# A nanobody against a Hyphomicrobiales toxin

A tryptophan, set on a helix among leucine and isoleucine side chains, marks the binding site on this target, a toxin from Hyphomicrobiales. The sequence used may be just one domain of the protein.

Target: MASANGRLFWSPDAEEDLISAWLYGASEWSPIVADEHLHLLWRTARRLLDHSELGKARDELAPGVRSLPADPHMIFYRIENANIQIVRVLHQREDIDGIFH

Starting nanobody: QVQLQESGGGLVQAGGSLRLSCAASGSNLRIKVSGWYRQAPGKQRELVAAITRRGKLFYANSVKGRFTISRDNAANTVYLQMNSLKPEDTAVYYCNVDTKFTLSDIEDYWGQGTQVTVSS

This is the structural model for those sequences.
């Protein structure tokens, strides 16, 4: 059973990924568009607090890693003691295997 | 707290160059991203260029190939080299740094701005 009040934790790498995603959107379109995408990422990540196994198991990338789409990005995470550890937020076109290896 | 001091603005003829500097000081200088924004009269503030802690670079399409952002970690200073300036680049330029950027906790600081005026 998922614990009530589990938390999202963002790794330093995931923080850099969020910054990069926002800057890409802001530089290509506008800060408003970039904010909307961050809100989508936030809503998608928070679903994991209620449905921690919603993402696909990706043990081939690293032990315990799961991925959840948030088009055009993928959220990579682990489940740790009812908490959700966001380890990366990567654009779908990035070399995901290369990043984890 | 982080304090930012911009310098290097001024009046320049079209085709000319300027170099903006943004010196950061204070305690807690764990800067995650530094950037330059600009705002022309009657327009919204827009991102011009940014550099992340890990060195990833971003530029607005309107300045690619003409502007270069760089960083001197020893001086805690971020620069914007602006070449081939056009009248459309006329704006107040602001330095911005973020020390936290998570979806639940954003902490950033802004300079007071420096005027860049490009005459035809």
């Amino acid at each position: 059973m998922a614990s009530a009040n589990g938390r999202l934790f963002w790794s330093p790498d995931a923080e850099e990924d969020l910054i990069s995603a926002w800057l890409y959107g802001a530089s290509e379109w506008s800060p408003i568009v970039a904010d909307e995408h961050l809100h989508l990422l936030w809503r998608t990540a928070r679903r994991l607090l209620d449905h921690s196994e919603l993402g696909k198991a990706r043990d081939e990338l690293a032990p315990g890693v799961r991925s959840l789409p948030a088009d055009p990005h993928m959220i990579f995470y682990r489940i740790e003691n009812a908490n959700i550890q966001i380890v990366r937020v990567l654009h779908q076109r990035e070399d995901i295997d290369g990043i984890f290896h | 707290q982080v304090q930012l001091q911009e310098s290097g603005g001024g009046l320049v003829q079209a085709g000319g160059s300027l170099r903006l500097s943004c010196a950061a000081s204070g305690s807690n200088l764990r800067i995650k991203v530094s950037g330059w924004y600009r705002q022309a009269p009657g327009k919204q503030r827009e991102l011009v260029a940014a550099i992340t802690r890990r060195g990833k670079l971003f530029y607005a399409n309107s300045v690619k190939g003409r502007f270069t952002i760089s960083r001197d970690n020893a001086a805690n200073t971020v620069y914007l080299q602006m070449n081939s300036l056009k009248p459309e680049d006329t704006a107040v330029y602001y330095c911005n740094v973020d020390t936290k950027f998570t979806l639940s906790d954003i902490e950033d600081y802004w300079g007071q701005g420096t005027q860049v005026t490009v005459s035809s």

Every structure and outcome here is computed, and none has experimental confirmation. Numbering is sequential along each chain and follows no antibody scheme.

That tryptophan is the target's W22. It belongs to a nonpolar surface with L18, I19, L23, L38, W42 and W10, bordered by the acidic D13, E15, E16 and E28. The starting binder's CDR3 places F101 against L18, I19, W22 and L38, and L103 against W10 and W42. Binder residues L47, A50 and F58 cover the target's L23, while K32, R54 and K64 form salt bridges with its E15, D13 and E28, respectively.

Each variant is made from, and compared with, the parent sequence, meaning the best design up to that point.

## K100L

The K100L variant makes a weaker predicted interaction than the parent sequence. In CDR3, K100 only grazes the target's E15, and leucine finds no consistent partner. The binder also loses the packing of K32 against E15 and of L47 against L23. The lysine may help through its charge near an acidic surface or by shaping the loop. It stays.

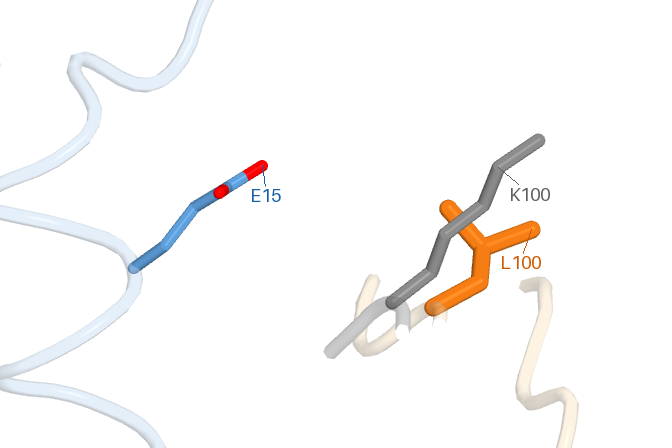
K100L beside the target's E15, with the old side chain gray, the new one orange and target residues blue. Each close-up shows one of several predicted models, with close polar atoms joined by dashes; some don't hold up in repeat predictions, and the text doesn't count them.

## A50L

With A50L, predicted affinity falls steeply. A50, in CDR2, lies directly against the target's L23, and with leucine there the complex cannot be modelled reliably. The likely cause is crowding, since a gap that suits a methyl group may have no room for a longer chain. Alanine is retained.

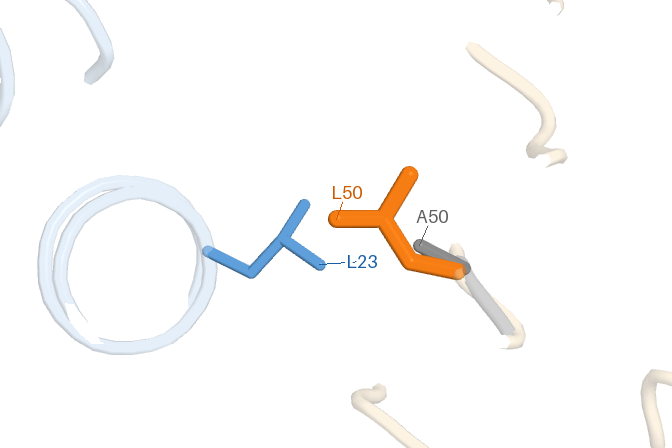
A50L near the target's L23, with the variant laid onto the earlier design's pose.

## K32I/A50H/L103S

With K32I/A50H/L103S in place, the target is predicted to be engaged far worse than by the parent sequence. No dependable binding arrangement emerges. The replacements remove the charge that pairs with the target's E15, put a ring beside L23, and offer a small polar group to W10 and W42. Any of these could hurt, and all are discarded.

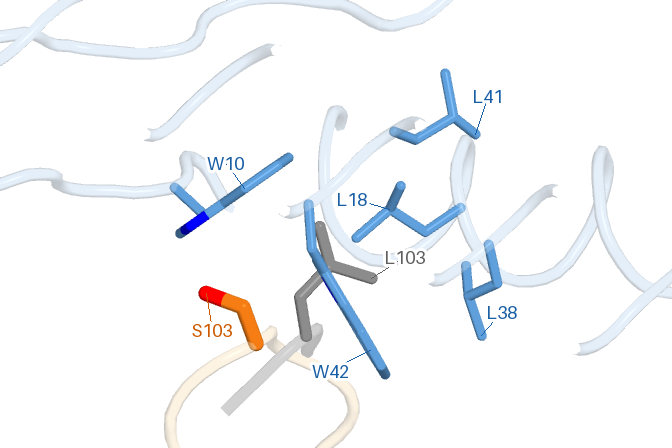
L103S with target residues W10, L18, L38, L41 and W42.

## L103P

Introduced into the binder, L103P gives a greatly improved predicted affinity. Proline keeps the leucine's contacts with the target's W10 and W42 and adds L18, while the binder's neighboring T102 now reaches W10. A proline ring stacks well against tryptophan and restricts the backbone, so it may both fit this patch and steady CDR3. This variant becomes the parent sequence.

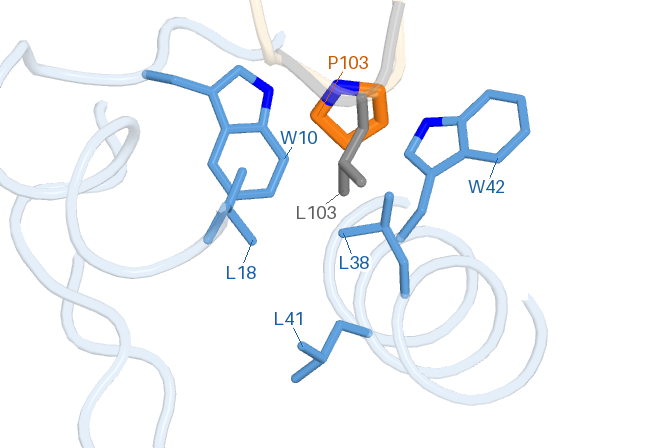
L103P among target residues W10, L18, L38, L41 and W42.

## A50V

Carrying A50V, the binder is expected to bind much less well. Valine meets the target's W22 instead of L23, and the binder shifts: L47 trades L23 and A26 for W22, Y37 loses W22, T52 reaches I19 and F58 reaches S27. As with leucine, added bulk seems incompatible with the original fit, so A50 remains.

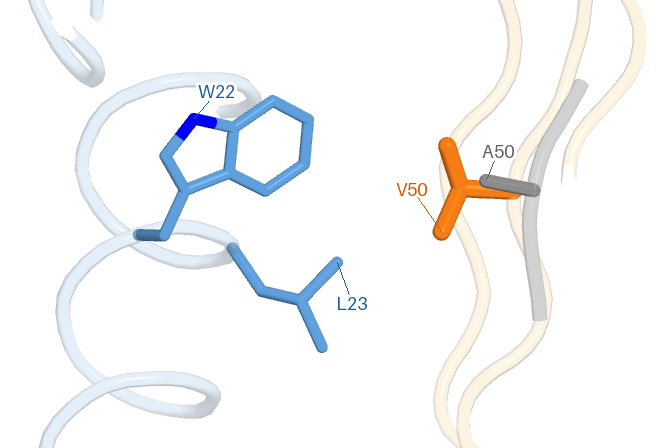
A50V with the target's W22 and L23, the old binder laid onto the new pose.

## K32V/Y59R/P103A

The K32V/Y59R/P103A variant loses predicted strength against the parent sequence. In CDR1, V32 touches the target's E15 and I19 but cannot form a salt bridge, and the binder's R30 pairs with E15 instead. A103 keeps W10 and W42 but loses L18, while position 59 stays marginal. In the framework, Y37 leaves W22 and L47 leaves A26 and S27. The cost cannot be assigned to one replacement, and none is kept.

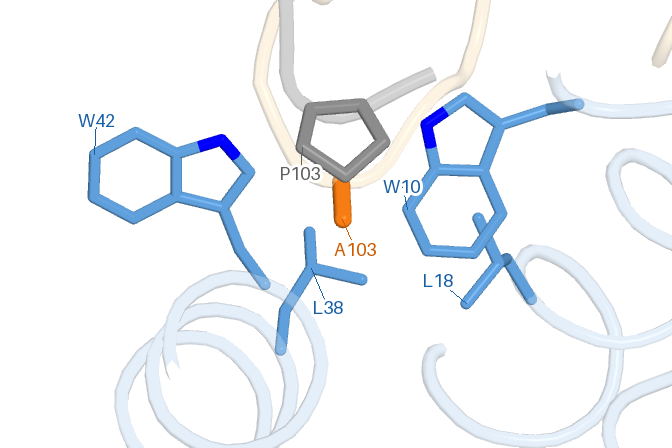
P103A with target residues W10, L18, L38 and W42.

## V33A/R53S/D98T

With V33A/R53S/D98T, predicted affinity rises. Shortening CDR1 position 33 nearly removes its contact with the target's I19, which the binder's K32 now takes up. CDR2 position 53 only brushes E16 before and after, CDR3 position 98 has no regular partner, and T102 loses E15.

The contacts do not clearly explain the gain. Alanine may give K32 room, or removing an aspartate may suit an acidic site, but neither effect is isolated. All three replacements enter the parent sequence.

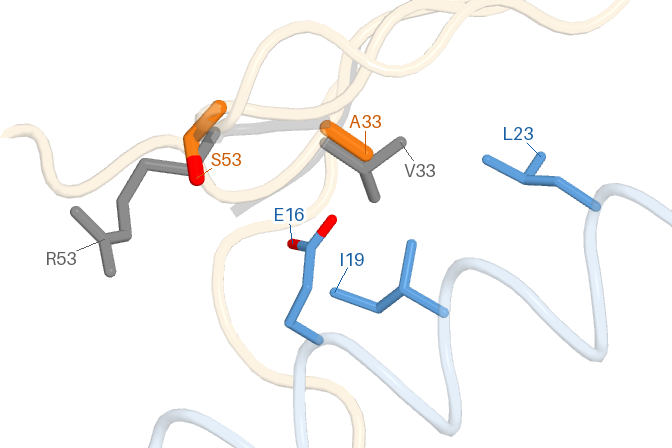
V33A and R53S with target residues E16, I19 and L23.

## Y59F

With Y59F in place, the target is engaged about as well as by the parent sequence, according to the prediction. Either ring at this CDR2 position only skims the target's S27, so the hydroxyl appears to contribute little. The parent sequence keeps tyrosine.

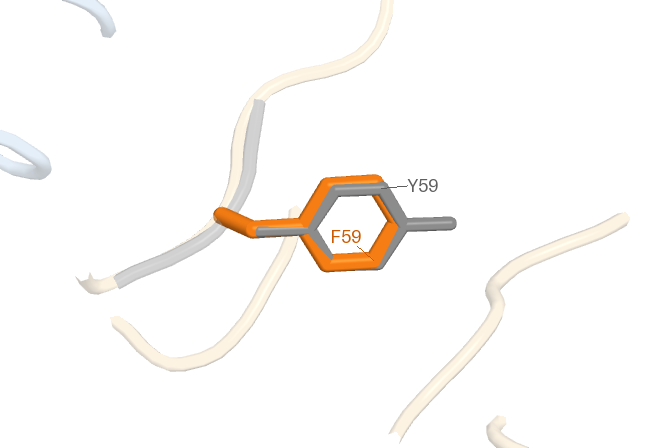
Y59F, with no target residue close enough to be drawn.

## R54K/K56Y/F101W

Together, R54K/K56Y/F101W severely compromise predicted affinity. K54 retains the salt bridge to the target's D13 but no longer packs against it, and Y56 removes a positive charge from the edge of the site near E16. W101 keeps phenylalanine's nonpolar partners and its backbone hydrogen bond to E15, while the binder's S104 loses W42.

These modest contact changes hardly account for so large a drop. The bigger ring may strain the fit, though the CDR2 replacements could equally contribute. The variant is set aside.

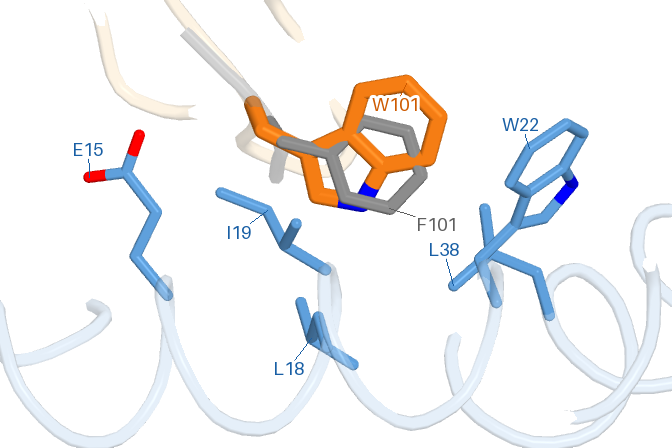
F101W with target residues E15, L18, I19, W22 and L38.

## T99K

With T99K, the modelled binder plausibly binds about the same. Threonine and lysine at this CDR3 position both make only glancing contact with the target's E15, and the new charge forms no salt bridge. Being near an acid is evidently not enough, and T99 stays.

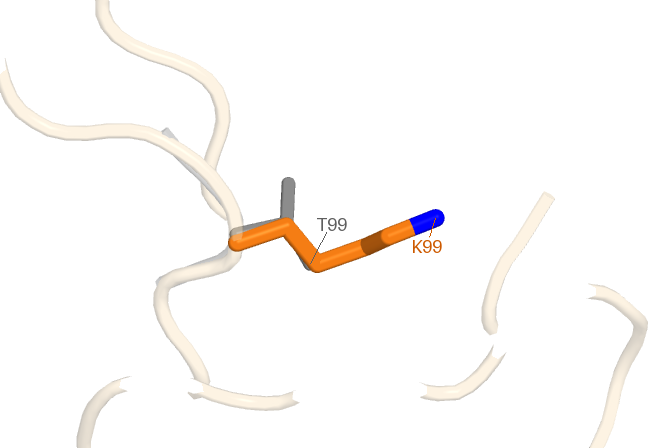
T99K, with no target residue near enough to appear.

## Y59N/F101Y/T102S

The interaction computed for Y59N/F101Y/T102S is weaker than that of the parent sequence. Y101 keeps phenylalanine's contacts and extends to the target's W42, S102 still meets W10, and N59 remains peripheral. The binder's S53 gains a hydrogen bond to E16, but P103 loses L18, S104 loses W42, and R54 comes close to the target's like-charged R88.

A hydroxyl among nonpolar residues may unsettle the loop, although tyrosine is not tested alone. None of these replacements carries forward.

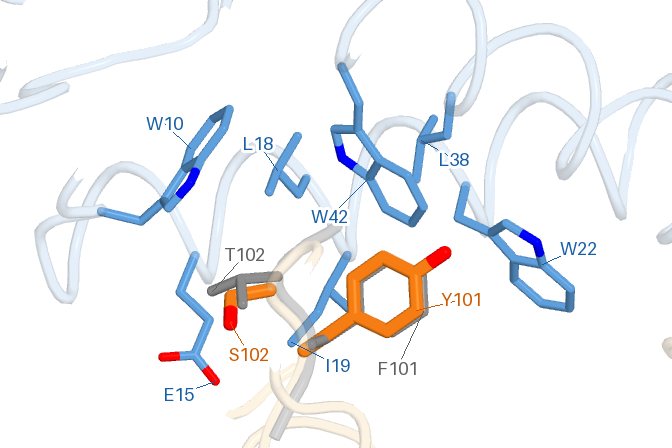
F101Y and T102S with target residues W10, E15, L18, I19, W22, L38 and W42.

## T99I

With T99I, predicted affinity stays about where it was. Isoleucine, like threonine, scarcely reaches the target's E15, although the binder's T102 regains contact with that residue. Polar, charged and nonpolar side chains perform alike here, suggesting that position 99 does little at the interface. The parent sequence is unchanged.

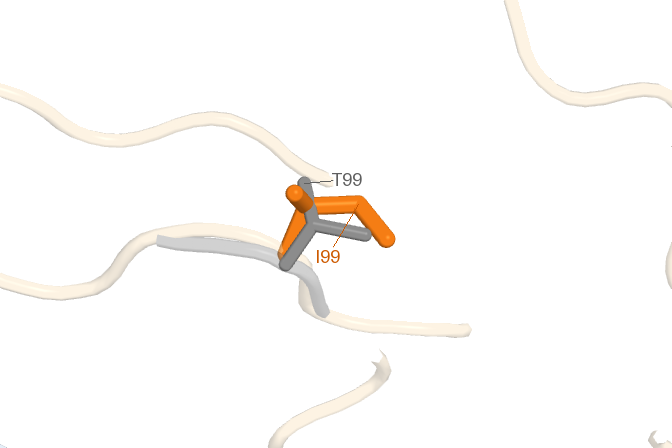
T99I, shown without target residues because none is close enough.

## K32R/K100H/F101K

With K32R/K100H/F101K in place, modelled engagement of the target is worse than for the parent sequence. R32 forms salt bridges with the target's E15 and E16, and H100 remains marginal. K101 holds only W22, giving up L18, I19, L38 and the backbone hydrogen bond.

Elsewhere, the binder's T102 and P103 leave W10, P103 reaches L38, and T52 loses its hydrogen bond to E16. K56 pairs with the target's E94, and R54 approaches R88. The added salt bridges probably cannot offset the lost nonpolar packing, and the variant is dropped.

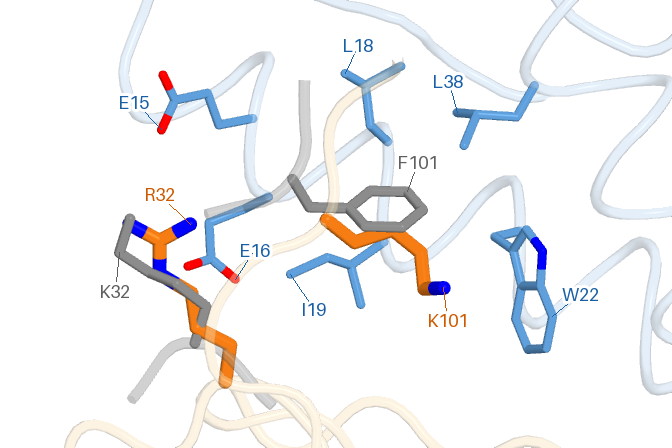
F101K and K32R with target residues E15, E16, L18, I19, W22 and L38.

## K100I/F101E/S104P

Introducing K100I/F101E/S104P reduces predicted affinity sharply. The binding pose changes, with I100 lying against the target's E15 and I19 and E101 making no lasting contact. P104 touches W42 as serine did, but T102 loses W10 and P103 loses W42. Glutamate is a poor chemical match for a nonpolar patch edged by acids, making it a likely but unproven cause. The parent sequence stands.

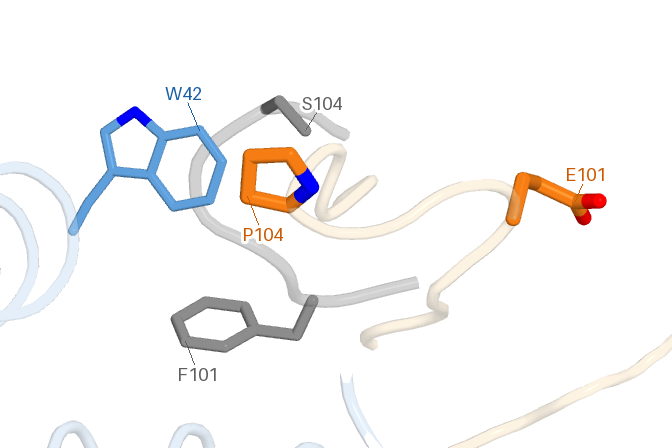
F101E and S104P with the target's W42, the old binder laid onto the new pose.

## Y59M

With Y59M, the binder is expected to bind much as before. Methionine has the same faint contact with the target's S27 as tyrosine, so an aromatic ring appears unnecessary here. The replacement is not adopted.

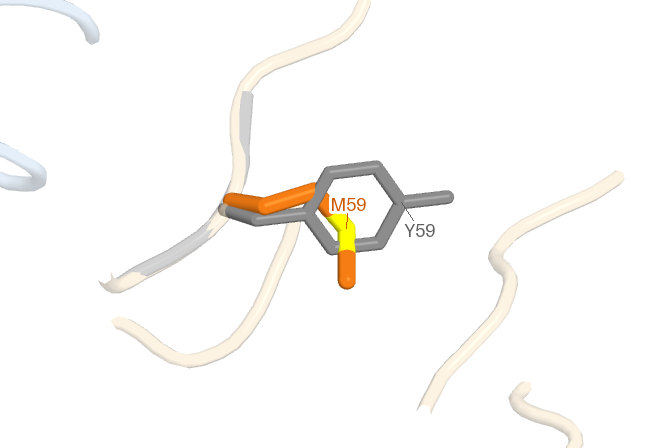
Y59M, with no target residue within drawing range.

## F101N

The F101N variant loses strength against the parent sequence in the prediction. Asparagine retains only the target's I19, surrendering L18, W22, L38 and the backbone hydrogen bond to E15. The binder's T102 loses W10, P103 loses L18, and T52 loses its hydrogen bond to E16.

New polar links from K32 and S53 to the target's E16, and from K56 to E94, do not compensate. This single replacement isolates position 101 and suggests that its ring both covers the nonpolar patch and positions the adjoining loop. Phenylalanine stays.

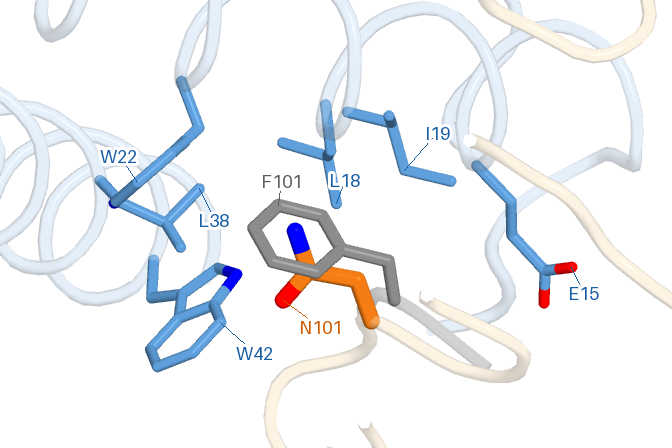
F101N with target residues E15, L18, I19, W22, L38 and W42.

## R54Y

With R54Y, computed affinity is essentially unchanged. Tyrosine lies against the target's D13 and E16 as arginine does, and a hydrogen bond to D13 takes the place of the salt bridge. Packing plus a polar contact seems sufficient, even without a charge. The parent sequence retains arginine.

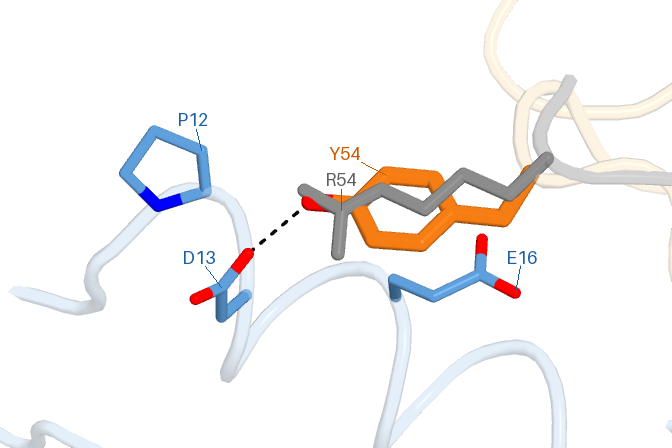
R54Y with target residues P12, D13 and E16.

## S53Y

With S53Y in place, predicted engagement roughly matches that of the parent sequence. Despite its size, tyrosine only brushes the target's E16, as serine does. The binder's T102 gains E15 while S104 loses W42. Position 53 appears to have room to spare, and serine is kept.

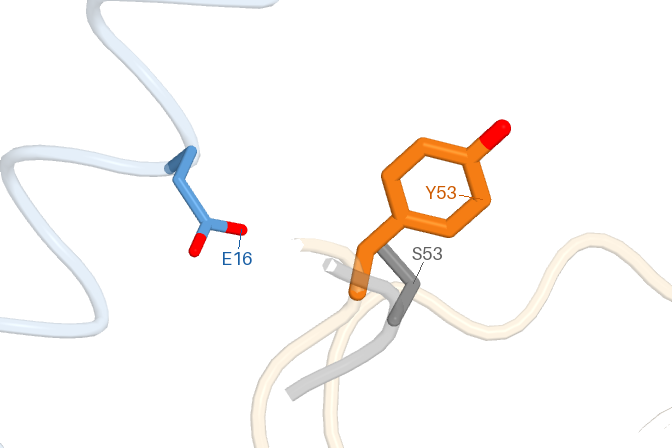
S53Y beside the target's E16.

## The resulting design

The best design overall carries V33A/R53S/D98T/L103P. Its interface is modelled with confidence, and its predicted binding is far better than that of the starting nanobody.

Final sequence: QVQLQESGGGLVQAGGSLRLSCAASGSNLRIKASGWYRQAPGKQRELVAAITSRGKLFYANSVKGRFTISRDNAANTVYLQMNSLKPEDTAVYYCNVTTKFTPSDIEDYWGQGTQVTVSS

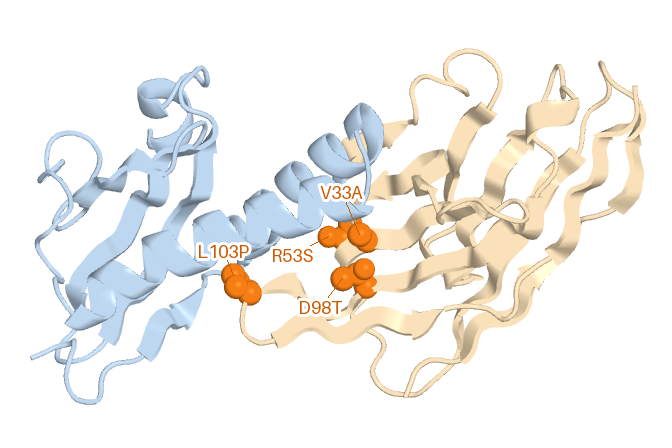
The whole final complex, with the target pale blue, the binder pale orange and side chains that differ from the start as orange spheres.

## What this target wants from a binder

The predictions favor a close nonpolar fit from CDR3. Phenylalanine at binder position 101 covers the target's L18, I19, W22 and L38, and its backbone hydrogen-bonds to E15. Asparagine alone weakens predicted binding, and every combination carrying tryptophan, tyrosine, lysine or glutamate there also fares worse. Proline at 103, against W10, L18 and W42, gives the clearest single gain, with T102 and S104 flanking it on those tryptophans.

Opposite the target's L23, the predictions favor alanine at binder position 50, where even valine appears too large. Around it, L47 and F58 cover the helix and Y37 meets W22.

The acidic border suits polar partners: binder K32 for E15, T52 for E16, K64 for E28, and arginine or tyrosine at 54 for D13. Lysine is preferred to leucine at 100, and A33, S53 and T98 are supported as a group. Positions 53, 59 and 99 tolerate the single replacements tried without gaining from them.

Above all, the predictions argue against adding bulk at 50 or trading the nonpolar packing at 101 for extra polar contacts.